The target was a DUF4878 domain-containing protein from Acaryochloris.

Target sequence: MVAMQRLGSLLGVLLITACADHGVHSTPERVVQKVFDVATSKNYEELRGLCAPEADQGIQKICDLADAEKEAQERFSADISKGSLAQSQINGDKATVSLNNEDGKEDGKVFLVRKEGRWYLVSGE

Starting minibinder sequence: NPPPGAYLRDPLLTAIIFLFLIEAAERGDAEALRRNGYFQRALREAERRGLPPEIPEEYRRVQ

Structure prediction before any mutation:
Amino acid sequence: MVAMQRLGSLLGVLLITACADHGVHSTPERVVQKVFDVATSKNYEELRGLCAPEADQGIQKICDLADAEKEAQERFSADISKGSLAQSQINGDKATVSLNNEDGKEDGKVFLVRKEGRWYLVSGE
Amino acid sequence: NPPPGAYLRDPLLTAIIFLFLIEAAERGDAEALRRNGYFQRALREAERRGLPPEIPEEYRRVQ
């Protein structure tokens, strides 16, 4: 009895932990937080795959930042690191994530779409 | 010249604008930038904040 409950719990936890990149797409917040994390870590390859196919031209430039020149990468890190994730609102397969500016005030939004259970960046505002 | 983010407070808009500015400087195509919707939104935001909507000096290289 106890061993079966522990095995079930361990399998559930292991599945979640083993899908770290899959977990990034699990919520709108995690996708957006990854953008801020990459601005600091400078592992720009981690931005690939965060965009929906229909992402607008500006958002797509963020997801392709690993292909950009060093000046563009450094500018991205400098600008994005000044902000942070504020709040999210999910409505079905669409989400809005608001951002904080350098002063801690909400300033800016990013929109996401869920496709086959995974969240992707679509546009800024 | 103030730092690029000093008059654009939206961190995402600011980051995207400078990616387009860098691209425009590389291609020598400032007119495509002026028609860009992100750039136009940044100009409106700068005007609302009372800041000059200038391309920073670092992106005014020879075209």

All structures and binding outcomes described here were predicted computationally, and none was measured in an experiment.

## Variant 1: Y38R

Y38R replaced a tyrosine in binder helix 3 that lay against target Asp56 and Gly58 and hydrogen-bonded to Asp56 and the Gly124 backbone. The variant ranked lower than the starting design, which remained the parent sequence. It could not be placed reliably on the target, so its contacts were unknown. A flexible, charged arginine was probably a poor substitute for a flat ring bearing a hydroxyl.

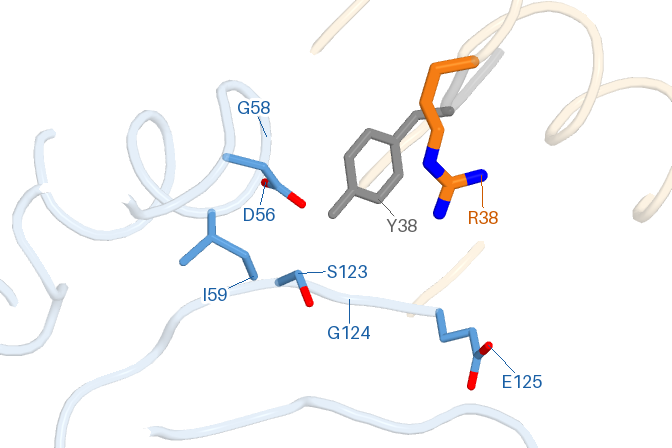
Y38R overlaid on the parent pose near target Asp56, Gly58 and Gly124, with the old side chain gray, the new one orange and target residues blue. Each close-up shows one of several predicted models, with close polar atoms joined by dashes; the discussion ignores those that don't recur across predictions.

## Variant 2: R9V

Binder loop residue Arg9, changed by R9V, had touched target Asn101 and formed salt bridges with Glu102 and Asp103. The modelled interaction got weaker, and the edit was dropped. Val9 contacted only target Asp107, suggesting that a short, nonpolar side chain was ill suited to this acidic loop of the target.

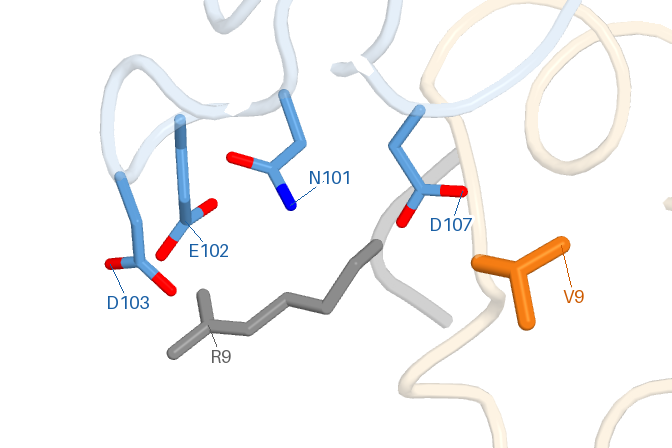
R9V with target Asn101, Glu102, Asp103 and Asp107.

## Variant 3: T14I

T14I altered a threonine in binder helix 1 that rested against target Asp79. This variant was a far better predicted binder and became the parent sequence.

Ile14 still touched target Asp79. Elsewhere, binder Arg9 and Asp10 gained backbone hydrogen bonds to target Asp107, and binder Leu19 reached target Phe76. Binder Tyr38 and Arg41 lost their contacts with target Gly124 and Glu125, respectively. Isoleucine suits a helix better than threonine does and may have helped helix 1 settle against the target.

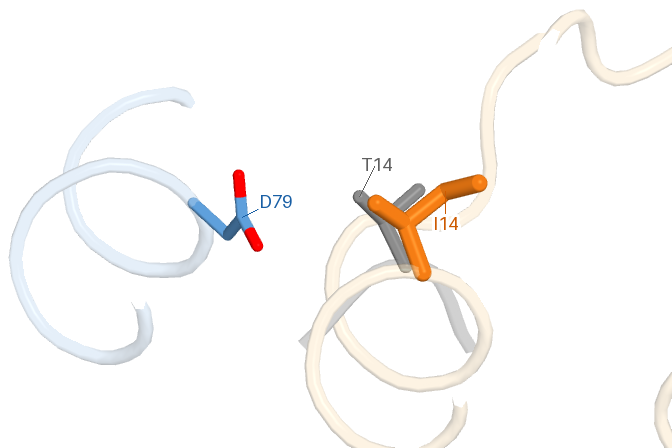
T14I beside target Asp79.

## Variant 4: F18Q/L19R/I22R/Y38N

F18Q/L19R/I22R/Y38N made binder helices 1 and 3 more polar. Phe18 had contacted target Arg75; Leu19, target Lys61, Leu65, Ala72 and Phe76; Ile22, target Glu71, Ala72 and Arg75; and Tyr38, target Asp56 through Gly58.

The variant ranked far lower and was discarded. No dependable binding geometry emerged. Placing a charge in the largely nonpolar site of Leu19 was a plausible cause, but its effect could not be separated from those of the other edits.

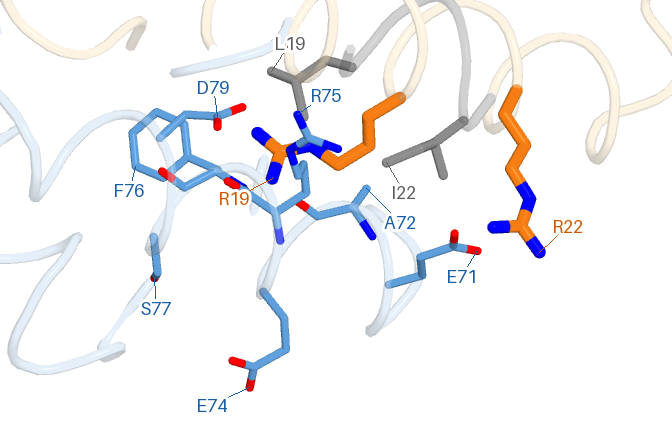
L19R and I22R overlaid on the parent pose near target Glu71, Ala72, Arg75 and Phe76.

## Variant 5: R9K

R9K kept the positive charge of binder Arg9, whose only steady contact in this parent sequence was a backbone hydrogen bond to target Asp107. The result was a poorer predicted binder, so arginine stayed.

Lys9 retained that bond, touched target Asn101 and formed a salt bridge with Asp103. However, binder Tyr38 lost its packing against target Gln57 and its hydrogen bond to the Gly58 backbone. Those distant losses may have outweighed the local gains.

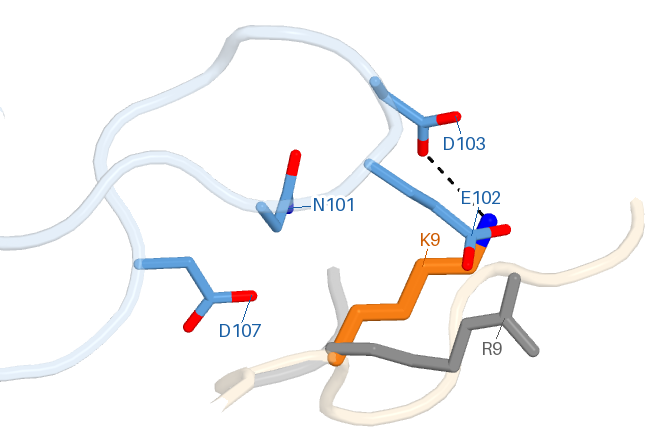
R9K with target Asn101, Glu102, Asp103 and Asp107.

## Variant 6: I14P

I14P put proline into binder helix 1, where Ile14 lay against target Asp79. The modelled interaction weakened, and isoleucine was kept. Pro14 only grazed Asp79, while binder Asp10 lost contact with target Gly108 and binder Leu19 with target Phe76. Proline lacks the backbone amide hydrogen used in helical bonding and may have distorted this end of the helix.

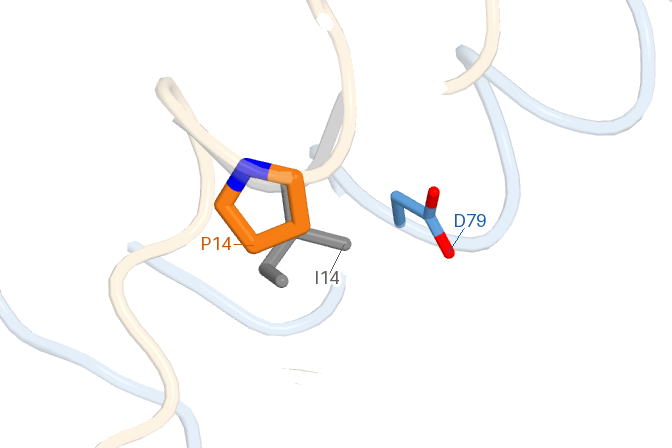
I14P beside target Asp79.

## Variant 7: Y38I

Y38I removed the binder tyrosine that lay along target Asp56, Gln57 and Gly58 and hydrogen-bonded to Asp56 and the Gly58 backbone. The variant ranked far below the parent sequence and was rejected.

Ile38 touched only target Gln57. Binder Leu19 also lost target Phe76, although binder Arg49 gained a hydrogen bond to the target Glu125 backbone. Hydrophobic character alone apparently could not replace the reach and hydroxyl of tyrosine.

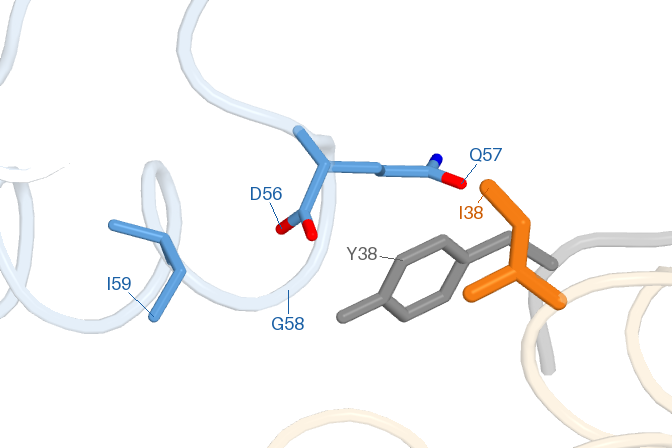
Y38I with target Asp56, Gln57, Gly58 and Ile59.

## Variant 8: A25R

A25R introduced a long, basic side chain at a position in binder helix 1 that had no persistent target contact. The modelled interaction got stronger, and the edit joined T14I in the parent sequence.

Arg25 formed a salt bridge with target Glu71, while binder Arg9 lost its backbone hydrogen bond to target Asp107. The positive charge complemented this acidic part of the target, although the new contact did not by itself establish the cause of the gain.

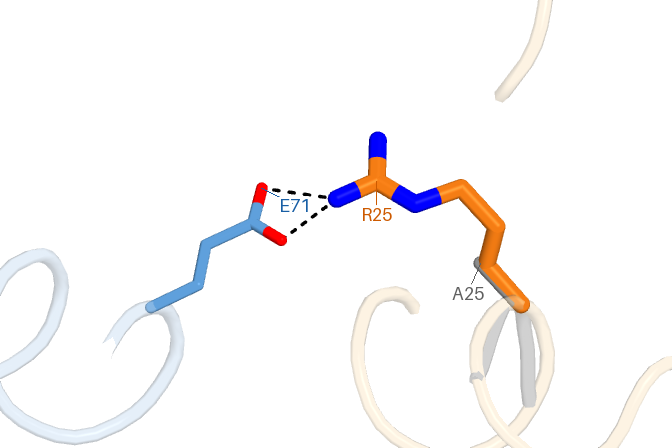
A25R beside target Glu71.

## Variant 9: F20D/I22Y/E26Y/Y38H

F20D/I22Y/E26Y/Y38H spanned binder helices 1 and 3. Phe20 had touched target Gln57 and Lys61; Ile22, target Glu71, Ala72 and Arg75; Glu26, target Glu69; and Tyr38, target Asp56 through Gly58. The combination was a much poorer predicted binder and was set aside.

Asp20 formed a salt bridge with target Lys61, and Tyr22 and Tyr26 kept their predecessors' partners. His38 touched only target Gln57, which lost its hydrogen bond to binder Asn36. Disruption around Gln57 was a likely cause, though no edit was isolated.

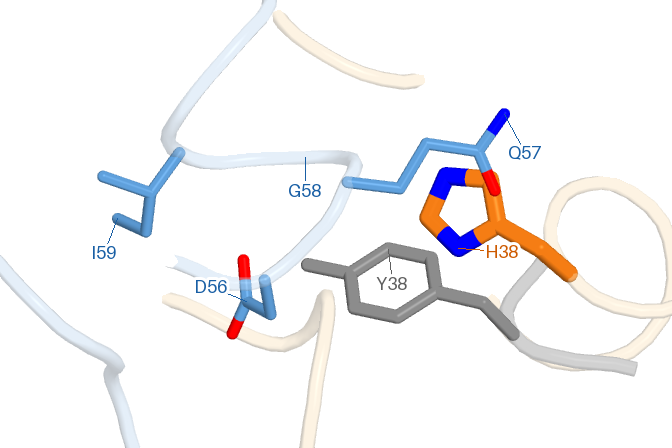
Y38H with target Asp56, Gln57, Gly58 and Ile59.

## Variant 10: V62I

V62I slightly enlarged a residue in binder helix 4 that made no regular contact with the target. The ranking was essentially unchanged, and the parent sequence stood. Binder Ile62 also stayed off the interface, which probably explained the neutral result.

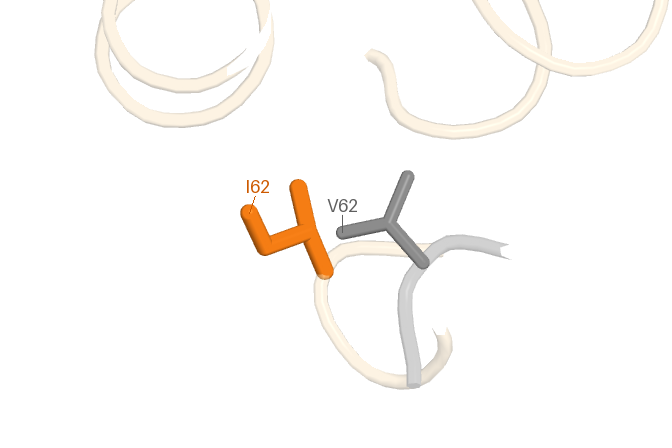
V62I, with no target residue near enough to be drawn.

## Variant 11: F20W

F20W enlarged an aromatic side chain in binder helix 1 that rested on target Gln57 and Lys61. The modelled interaction became much weaker, and phenylalanine was retained.

Trp20 kept both contacts and added target Gly58, while binder Leu12 reached target Ile62. However, the hydrogen bonds from binder Asn36 to target Gln57 and from binder Tyr38 to the target Gly58 backbone disappeared. The larger ring may have crowded these neighboring interactions.

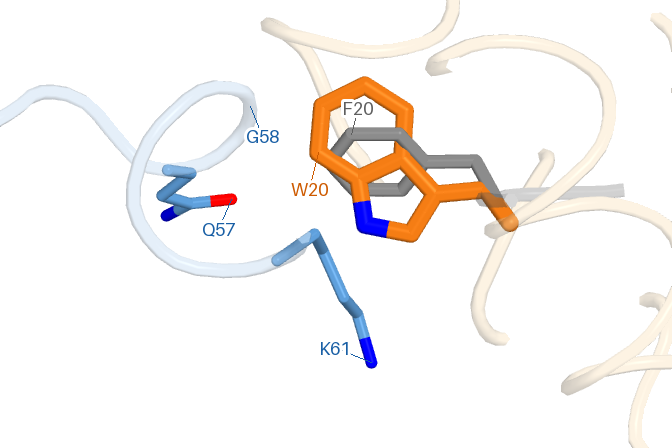
F20W with target Gln57, Gly58 and Lys61.

## Variant 12: L12Q

L12Q placed a polar amide near the start of binder helix 1, where Leu12 sat among target Ile59, Leu99 and Val110. A far poorer predicted binder resulted, and the edit was not kept.

Gln12 made only marginal contact with target Leu99 and Val110, and the binder shifted. Binder Arg9 exchanged its salt bridges to target Glu102 and Asp103 for contact with Asp107, to which binder Asp10 lost its backbone hydrogen bond. This hydrophobic patch probably needed a nonpolar partner to hold the binder in position.

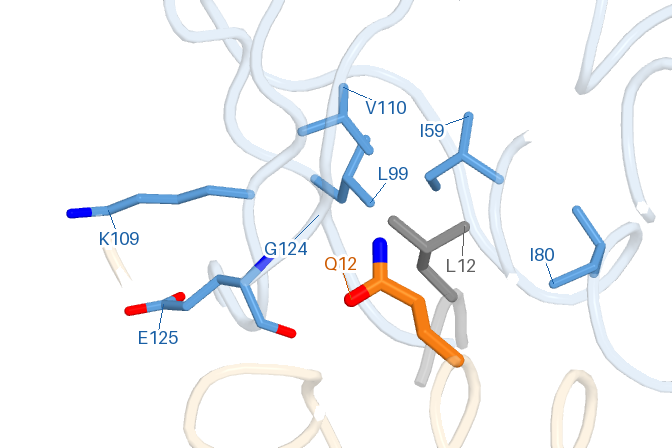
L12Q with target Ile59, Ile80, Leu99 and Val110.

## Variant 13: P11S/I22L/E26W/Y38Q

P11S/I22L/E26W/Y38Q changed binder helices 1 and 3. Pro11 had contacted target Gly83 and Asn101; Ile22, target Glu71, Ala72 and Arg75; Glu26, target Glu69; and Tyr38, target Asp56 through Gly58.

The variant ranked much lower and was not carried forward. Its placement was too uncertain to assign contacts. The decline was consistent with the other replacements of Tyr38, but the accompanying edits could also have contributed.

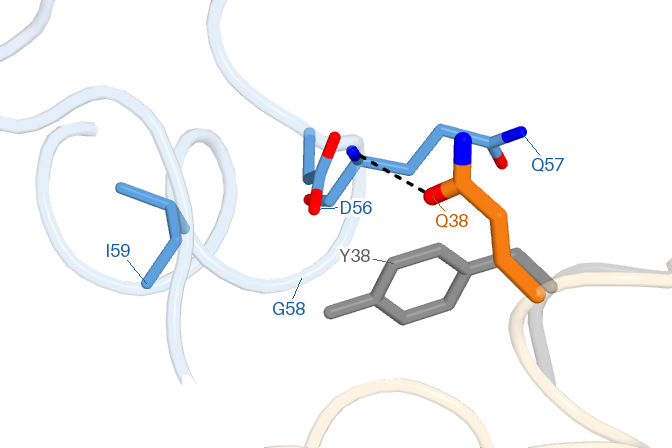
Y38Q with target Asp56, Gln57, Gly58 and Ile59.

## Variant 14: R25N

R25N replaced the arginine in binder helix 1 that formed a salt bridge with target Glu71. The modelled interaction was about as strong as before, and Arg25 remained in the parent sequence.

Asn25 had no lasting target contact, and binder Asp10 lost contact with target Gly108. The salt bridge therefore appeared dispensable, leaving the earlier gain from A25R without a clear explanation in the contacts.

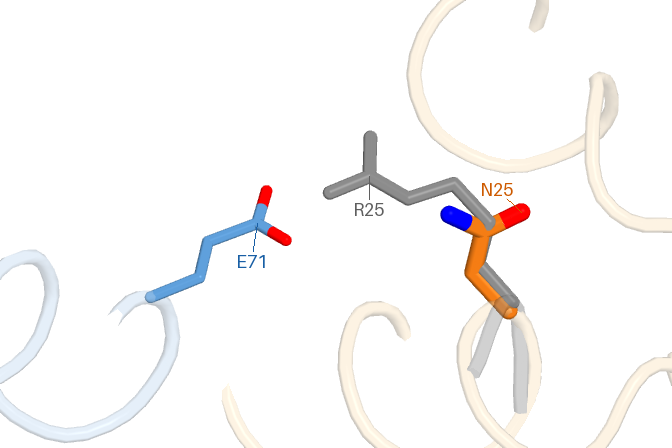
R25N beside target Glu71.

## Variant 15: F18W

F18W expanded the ring in binder helix 1 that lay against target Arg75. The variant ranked about level with the parent sequence, which was kept. Trp18 also rested on Arg75, suggesting that this site had room for extra bulk but gained nothing from it.

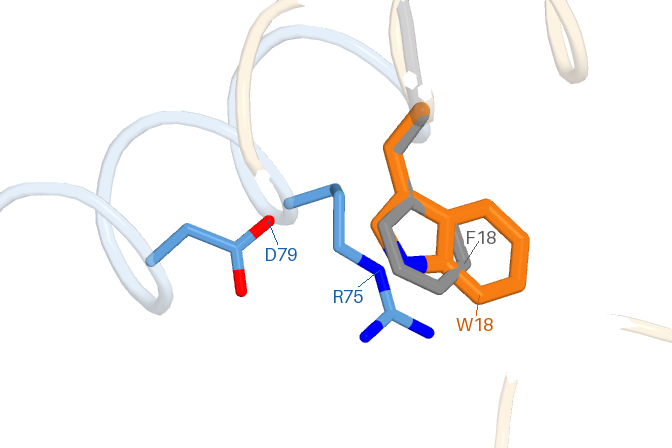
F18W with target Arg75 and Asp79.

## Variant 16: Y59F

Y59F removed the hydroxyl from a tyrosine in binder helix 4 that only brushed target Glu71. The variant was a comparable predicted binder and was not adopted. Phe59 made no consistent target contact, so the original glancing contact had probably contributed little.

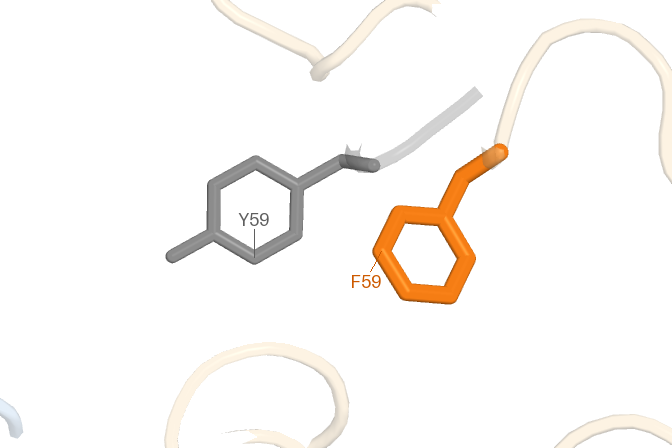
Y59F with the parent binder overlaid on the new pose and no target residue near enough to be drawn.

## Variant 17: L8F/L12F/F18M/E26R

L8F/L12F/F18M/E26R altered binder helix 1 and the loop before it. Leu8 had no stable target contact, whereas Leu12 touched target Ile59, Leu99 and Val110, Phe18 touched target Arg75, and Glu26 touched target Glu69. The ranking hardly moved, leaving the parent sequence in place.

Phe12 contacted target Val35, Phe36, Ile62, Ile80, Leu99 and Val110, and Arg26 formed a salt bridge with target Glu69. Met18 stayed on target Arg75, and Phe8 skimmed target Asp107. The backbone hydrogen bond to Asp107 passed from binder Asp10 to Arg9, which lost its salt bridge with target Asp103. Gains and losses may have cancelled.

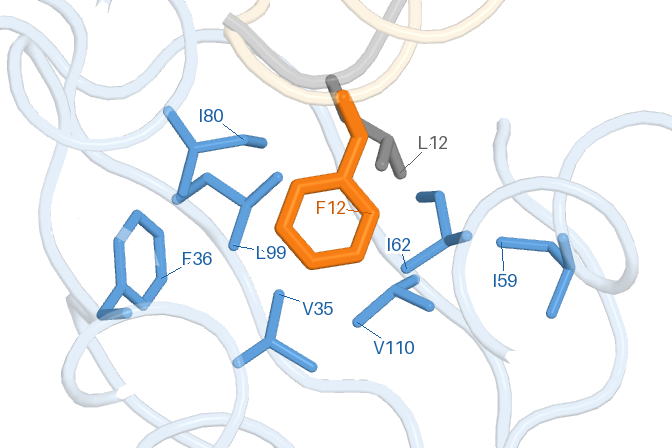
L12F with target Val35, Phe36, Ile59, Ile62, Ile80, Leu99 and Val110.

## Variant 18: R9K/F18M/G37P/E58A

R9K/F18M/G37P/E58A combined edits on and off the interface. Binder Arg9 had touched target Asn101 and formed salt bridges with Glu102 and Asp103, and binder Phe18 had rested on target Arg75. Binder Gly37 in helix 3 and Glu58 in helix 4 had no steady partners on the target. The variant ranked higher and became the parent sequence.

Lys9 lay against target Asn101, Glu102 and Asp103, with a salt bridge to Asp103, and Met18 kept the contact with target Arg75. Pro37 and Ala58 remained off the interface, while binder Glu54 came near the like charge of target Asp79. Proline at the start of helix 3 and alanine within helix 4 may have steadied the binder, but no single edit could be credited, and R9K alone had ranked lower in an earlier parent sequence.

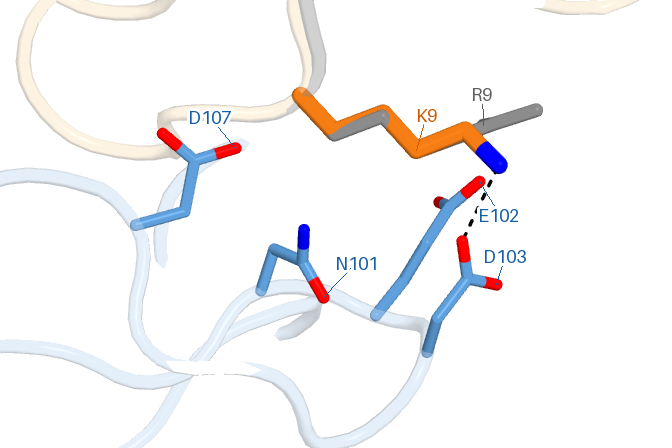
R9K with target Asn101, Glu102, Asp103 and Asp107.

## Final design and target preferences

Variant 18 was the best design overall. It carried R9K/T14I/F18M/A25R/G37P/E58A, ranked far above the starting design and had a confidently predicted interface.

Final sequence: NPPPGAYLKDPLLIAIIMLFLIEARERGDAEALRRNPYFQRALREAERRGLPPEIPEAYRRVQ

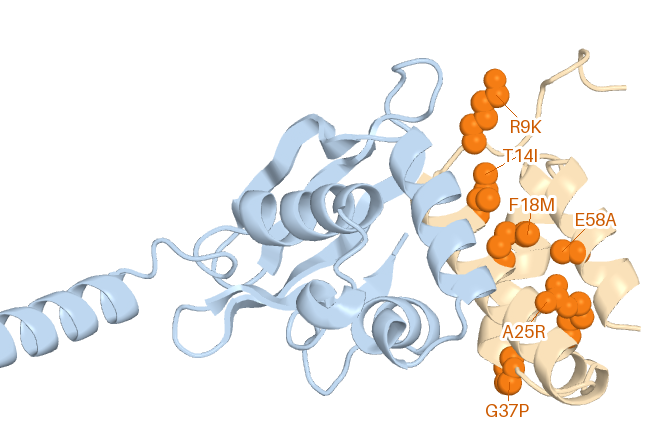
The final complex, with the target pale blue, the binder pale orange and side chains that differ from the start shown as orange spheres.

The predictions favored a nonpolar face on binder helix 1. Leu12 met target Ile59, Leu99 and Val110; Ala15, target Ile80; Ile16, target Gly58 and Ile62; Leu19, target Lys61, Leu65, Ala72 and Phe76; and Ile22, target Glu71, Ala72 and Arg75. Of these, only position 12 was edited alone. It appeared to need a hydrophobic side chain, with phenylalanine tolerated in combination. Isoleucine at binder position 14 gave the largest predicted gain, possibly indirectly.

Around target Asp56 through Gly58, the predictions favored binder Phe20 and the ring and hydroxyl of Tyr38, alongside a hydrogen bond from Asn36. Every variant lacking Tyr38 ranked lower. A basic residue at binder position 9 suited the target's acidic loop, with the choice of arginine or lysine apparently depending on context. Salt bridges from binder Glu23 to target Lys61 and binder Arg49 to target Asp107 were retained but untested, while binder positions 18, 25, 59 and 62 tolerated some variation.

The predictions argued against glutamine at binder position 12, valine at 9, proline at 14, tryptophan at 20 and every tested replacement of Tyr38. They favored preserving the hydrophobic face and the hydrogen bonds beside it over simply adding bulk or salt bridges.